User: The target is a MoaD/ThiS family protein from Actinomycetota.

Target sequence: MAAQMKTGEGLVRVEFFGPFREFGHRVDLTVPSEVSFEELVSLLEERVGPGFADRAARRNTTFILDSRIVPPQALGEVRVCPGDRAAFALLVGGG

Starting nanobody, numbered sequentially: DVQLVESGGGLVQPGGSLRLSCAASESYFRNKVMAWYRQGPGEQRELVAVIFPKGSAVYADSVKGRFTISRDNAKNMVYLLMSNLRPEDTAVYYCNRYDTGPWGQGTQVTVSS

In silico complex, binder last:
């Protein structure tokens, strides 16, 4: 049986890398259902404190959802569901 | 000190409606993500709905289409309009900022014929 990452678990796991480590290593957010990228950032800021939203909005931010990099132009289409894994990292050359 | 107070609960029949209110101090409420939670008999508290400062909302699947969360930023109020109530909605309902305590007394909603 694969790990249970399905809808209905109520948690989104978010990992922090690079400069995002100032906000911790990882958080598990309770969500009532799917959330947009903007909603996710707002919930994260409530959890980890002021400054997160500003940092996440910088051009050198990489957002990863289920092990895939989400291009900046696609962020408006993102839906993060209970059971998903997400990450914030620094955009560096080559990837 | 008291940061928020829930009210508006009561006894209703299945299919009925109630509007819950949450009054908070400005410092507790301003620019914060607010939420309604509920705890049924013998159950853990669960997140029912989230309302963001700009007015967007997210709902648990169990209440989508029946409940509406809203906020009045000028009055530091959060509301939960509950429609088409069912016995499984019976719970103490709590208002708070997202993902934090402390918890108020809550307001009891009982749905029974």
């Amino acid at each position: 049986m694969a790990a249970q990452m399905k809808t209905g678990e109520g948690l989104v796991r978010v990992e922090f890398f690079g400069p995002f480590r100032e906000f911790g290593h990882r958080v598990d957010l309770t969500v009532p259902s799917e959330v947009s990228f903007e909603e996710l950032v707002s919930l994260l800021e409530e959890r980890v404190g002021p400054g997160f939203a500003d940092r996440a909005a910088r051009r050198n931010t990489t957002f990863i959802l289920d092990s895939r990099i989400v291009p900046p132009q696609a962020l408006g289409e993102v839906r993060v569901c209970p059971g998903d894994r997400a990450a914030f990292a620094l955009l560096v050359g080559g990837g | 000190d008291v940061q928020l107070v829930e009210s508006g609960g009561g006894l209703v029949q299945p299919g009925g409606s109630l509007r819950l209110s949450c009054a908070a101090s400005e410092s507790y409420f301003r620019n914060k993500v607010m939420a309604w939670y509920r705890q049924g008999p013998g159950e853990q508290r669960e997140l029912v709905a989230v309302i963001f400062p700009k007015g967007s909302a997210v709902y648990a699947d169990s209440v989508k289409g029946r409940f509406t969360i809203s906020r009045d930023n000028a009055k530091n109020m959060v509301y939960l309009l509950m429609s088409n109530l069912r016995p499984e909605d019976t719970a103490v309902y709590y208002c708070n900022r997202y993902d934090t305590g402390p918890w108020g007394q809550g307001t009891q909603v009982t749905v029974s014929s």

Every structure and change in binding here is computed, not measured.

Does A57T make the nanobody bind the target better?

Model: Yes, predicted binding goes up. A57, in CDR2, has no steady contact with the target, and threonine only grazes target E39, which hardly explains the gain. A57T enters the parent sequence.

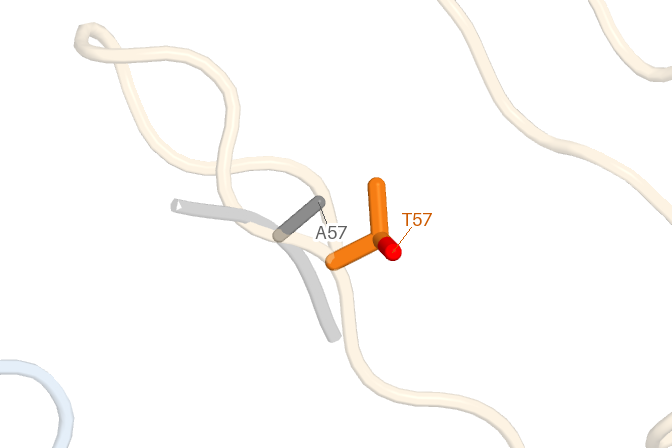
A57T, with no target residue near enough to draw; close-ups show old side chains in gray, new ones in orange and target residues in blue. Each close-up shows one of several predicted models, with close polar atoms joined by dashes; only those that persist from model to model count as bonds in the text.

User: How does Y98K look for binding?

Model: Very poor; predicted binding deteriorates sharply. Y98, in CDR3, rests against target T30 and L43 and hydrogen-bonds to the T30 backbone. With lysine, no reliable pose emerges, perhaps because a flexible, charged chain cannot replace a broad ring on this partly hydrophobic patch. The parent keeps Y98.

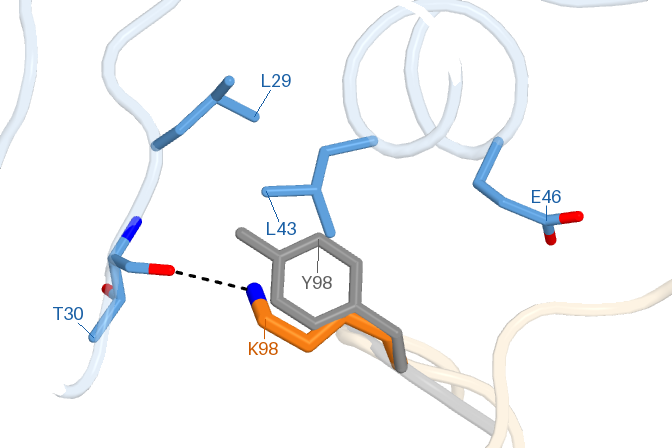
Y98K with target L29, T30, L43 and E46.

User: Classify the effect of S56R with Y59N as increased, decreased or unchanged binding.

Model: Essentially unchanged, as modelled. In CDR2, S56 hydrogen-bonds to target E39. Arginine makes a salt bridge there instead and hydrogen-bonds to target S33 and the E34 backbone, while N59 loses Y59's backbone hydrogen bond to S33. The pose shifts, with binder K32 gaining a salt bridge to target E46 and binder V33 losing its hold on that residue. Gains and losses may cancel, and neither swap is kept.

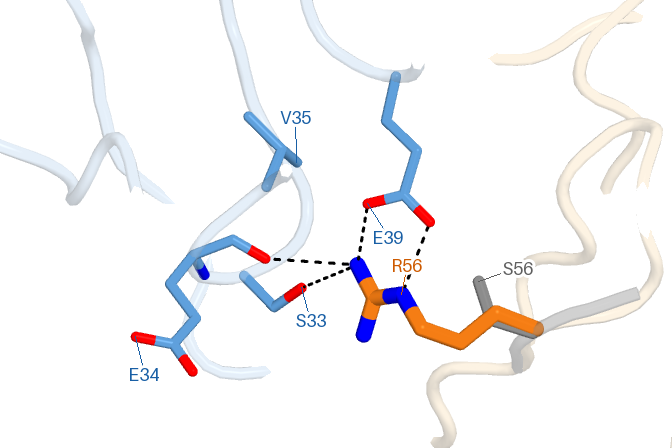
S56R, with the old binder laid onto the new pose, beside target S33, E34, V35 and E39.

User: Predict the consequence of Y98S with D99Y for target engagement.

Model: Probably much weaker engagement. S98 only brushes target L43 and E46. Y99 takes over the hydrogen bond to the T30 backbone and lies against target M1, L29, T30 and R47, but D99's salt bridge to R47 is gone. A ring one position along apparently cannot make up for the losses, though either swap could be responsible. Both are dropped.

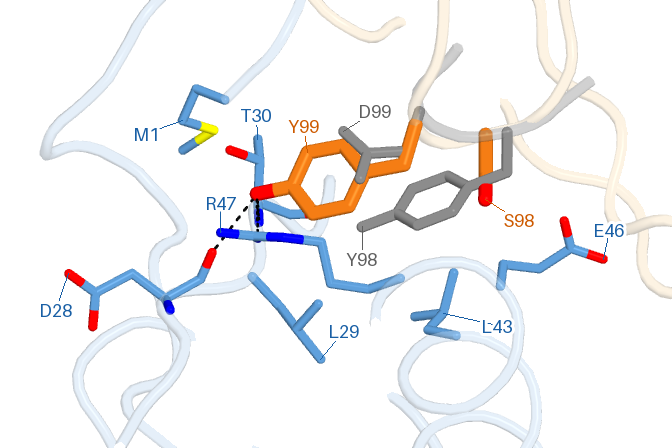
Y98S and D99Y with target M1, D28, L29, T30, L43, E46 and R47.

User: Is V58A with D99P neutral as far as binding goes?

Model: No, it's predicted to be highly detrimental. V58, in CDR2, covers target P32, S33 and V35, whereas the smaller alanine reaches only P32. Proline gives up the salt bridge to target R47 and may constrain CDR3. Their shares of the loss cannot be separated, and the parent stays as it is.

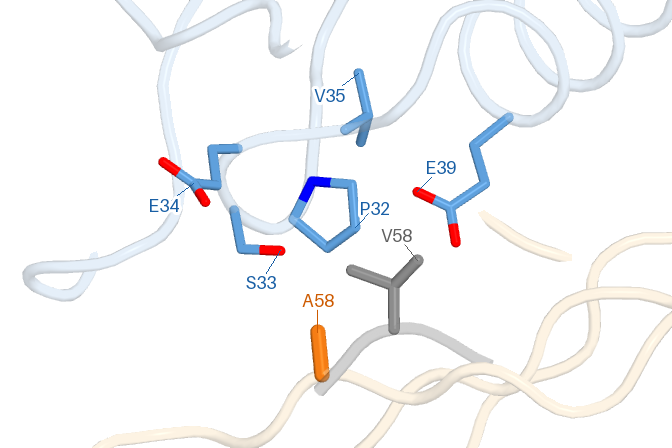
V58A with target P32, S33, E34, V35 and E39.

User: Is the effect of K54R on affinity positive, negative or null?

Model: About null, by prediction. K54, in CDR2, only skims target E38, and arginine makes no steady contact, so little seems to be at stake. K54 stays.

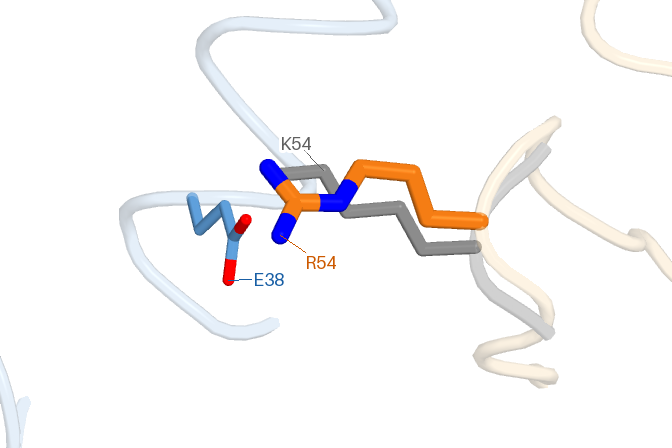
K54R with target E38.

User: Do K32R and V58H together make the nanobody bind better?

Model: Yes, computed binding goes up. In CDR1, K32 hardly reaches target E46, while arginine lies against it and forms a salt bridge. H58 keeps valine's packing on target P32 and V35, extends it to E39, and hydrogen-bonds to S33 and E39. Histidine plausibly suits this mixed patch because its ring can both pack and hydrogen-bond.

The pose also shifts. Binder V33 meets target L43, K54 settles against target E38, and Y98 gains a hydrogen bond to target E9. Binder L47 leaves target T30 and V31, and Y59 loses its bond to target S33. Neither swap can be credited alone, and both join the parent sequence.

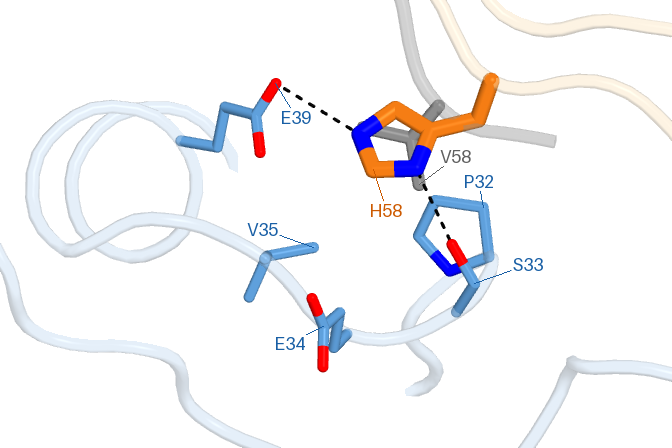
V58H with target P32, S33, E34, V35 and E39.

User: How does G101T look for binding?

Model: Unremarkable, with predicted binding about the same. Neither residue at this CDR3 position touches the target steadily. Binder K54 loses its packing on target E38, at no evident cost. The swap is left out.

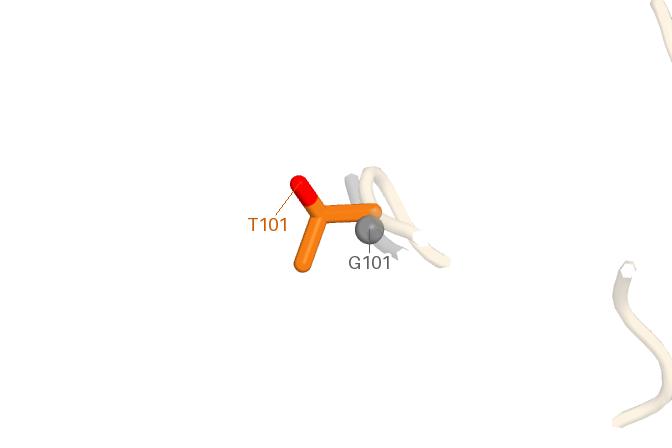
G101T, with no target residue near enough to draw.

User: Classify the effect of K54R on binding in the current parent.

Model: Effectively unchanged in the prediction. K54 now packs against target E38 and forms a salt bridge with it, and arginine does both too. Either positive side chain seems to serve, so the parent retains lysine.

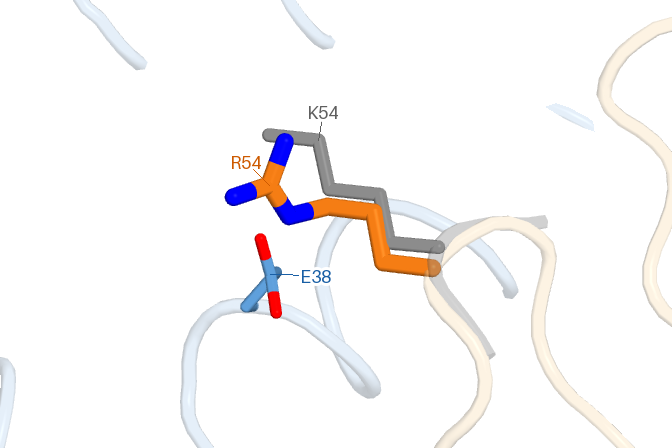
K54R with target E38.

User: Predict the consequence of N31G for target engagement.

Model: Probably no real change. Asparagine and glycine at this CDR1 position both just graze target E46, suggesting that the side chain adds little. N31 remains.

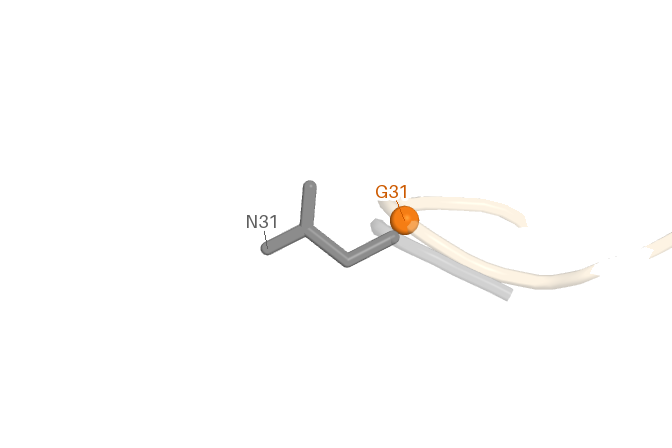
N31G, with no target residue near enough to draw.

User: Is R30K a neutral change for binding?

Model: Yes, it's modelled as roughly neutral. The swap preserves the charge at a CDR1 position where neither residue has a steady target contact. It is not carried forward.

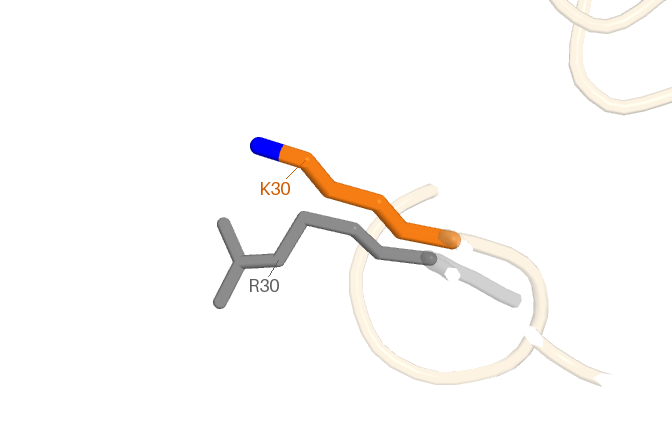
R30K, with no target residue near enough to draw.

User: Is the effect of H58Y with D99T on affinity positive, negative or null?

Model: Strongly negative, by prediction. Y58 lies on target P32 and S33 but loses histidine's hydrogen bonds and its packing on V35 and E39. In this parent D99 packs on and hydrogen-bonds to target T30, whereas threonine bonds to target E46 instead. Tyrosine may be too bulky, or leaving T30 may be costly; this round cannot tell which. Both swaps are discarded.

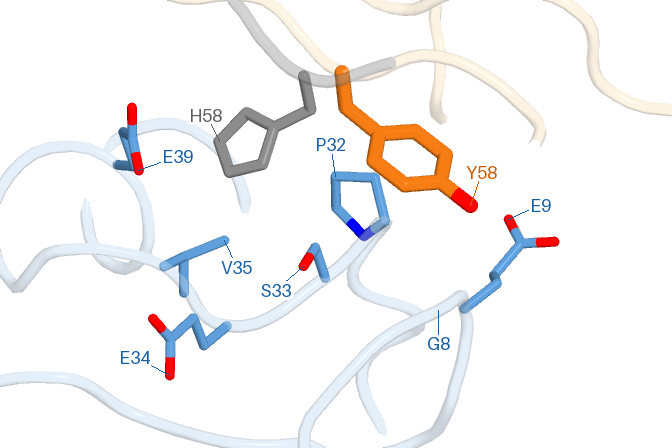
H58Y with target G8, E9, P32, S33, E34, V35 and E39.

User: Does Y98L make the nanobody bind better?

Model: No, it is expected to bind far worse. Y98 now spans target T30, V31, P32 and L43 and hydrogen-bonds to E9 and the V31 backbone. Leucine keeps only a faint touch on L43. Hydrophobicity alone seems insufficient without tyrosine's reach, flat ring and hydroxyl. Y98 stays.

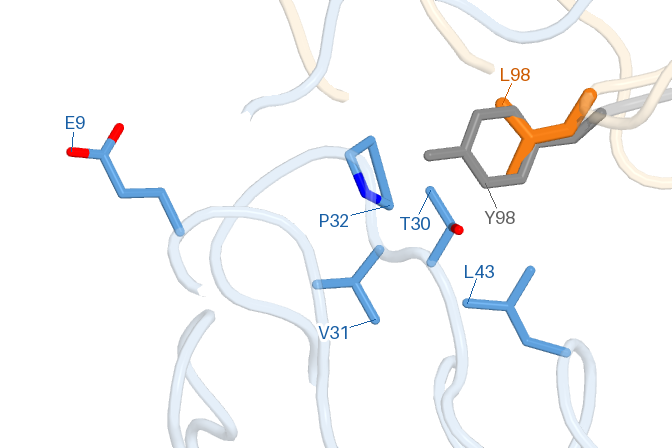
Y98L with target E9, T30, V31, P32 and L43.

User: How does F52Y look for binding?

Model: Poor; modelled binding deteriorates. F52, in CDR2, sits against E39, S42 and L43 on a target helix. Tyrosine loses S42, and nearby binder H58 gives up its hydrogen bonds to target S33 and E39, bonding to the P32 backbone instead. The added hydroxyl may fit badly enough to disturb that network. The parent keeps F52.

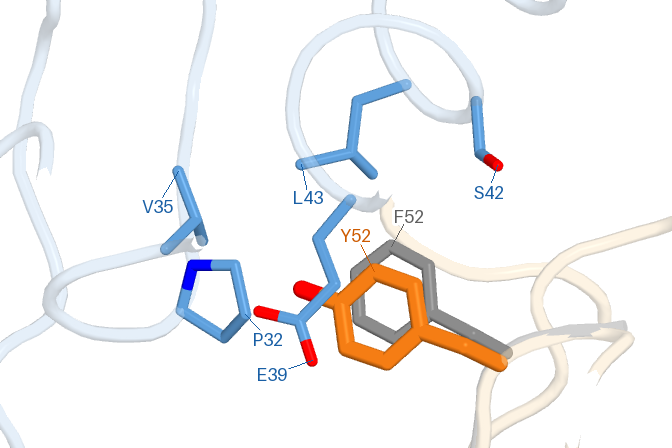
F52Y with target P32, V35, E39, S42 and L43.

User: Classify the effect of F52L on binding.

Model: Greatly decreased, in the prediction. Where phenylalanine covers target E39, S42 and L43, leucine yields no dependable pose. Since tyrosine costs less, the helix appears to favor an aromatic ring, preferably without a hydroxyl. The swap is rejected.

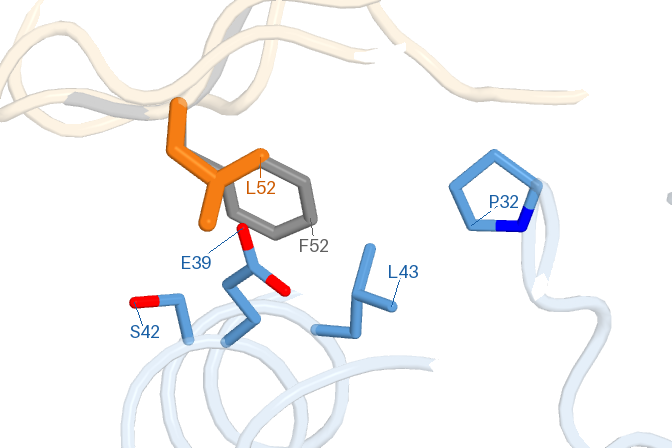
F52L, laid onto the earlier design's pose, with target P32, E39, S42 and L43.

User: Predict the consequence of R32N with Y98V for target engagement.

Model: Probably far weaker engagement, with no trustworthy pose. Asparagine lacks the charge for R32's salt bridge to target E46, and valine lacks the ring and hydroxyl that Y98 sets against target E9, T30, V31, P32 and L43. The other swaps at 98 suggest that losing tyrosine could suffice, leaving R32N's share unknown. Neither is kept.

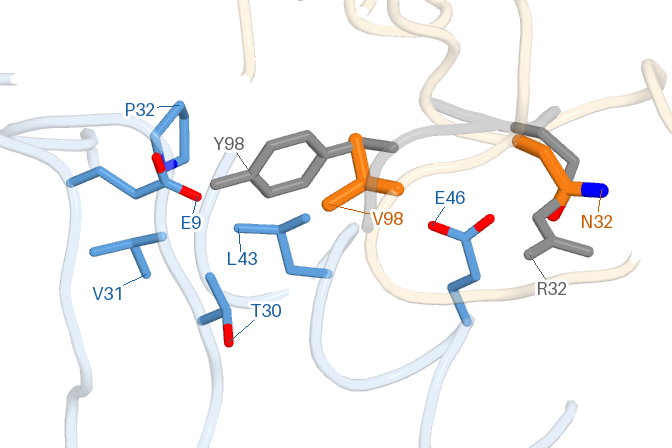
R32N and Y98V with target E9, T30, V31, P32, L43 and E46.

User: Which design comes out best, and what does this target want from a binder?

Model: The best carries K32R, A57T and V58H, and is predicted to bind far better than the start, with a confidently modelled interface.

Final sequence: DVQLVESGGGLVQPGGSLRLSCAASESYFRNRVMAWYRQGPGEQRELVAVIFPKGSTHYADSVKGRFTISRDNAKNMVYLLMSNLRPEDTAVYYCNRYDTGPWGQGTQVTVSS

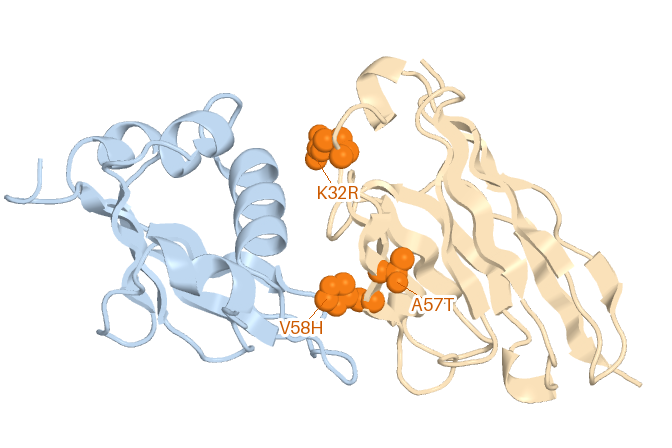
The final complex, with the target in pale blue, the binder in pale orange and side chains that differ from the start as orange spheres.

The predictions favor two aromatic anchors on the binder: tyrosine at 98, covering target T30 to P32 and L43 while hydrogen-bonding to E9, and phenylalanine at 52 against the target helix. Binder V33 adds packing on target L43 and E46, and framework L47 and CDR2 V50 meet target P32.

Around that core, they favor partners for the target's glutamates: arginine at 32 for E46, and histidine at 58 for E39 and nearby S33, a pair supported only in combination. Lysine or arginine at 54 can meet target E38. Threonine is preferred to alanine at 57, for unclear reasons, while positions 30, 31 and 101 tolerate the swaps tried.

They argue against replacing Y98, putting leucine at 52 or adding a hydroxyl to F52. D99 is also safer kept, since every design that changes it fares far worse, although always alongside a second swap.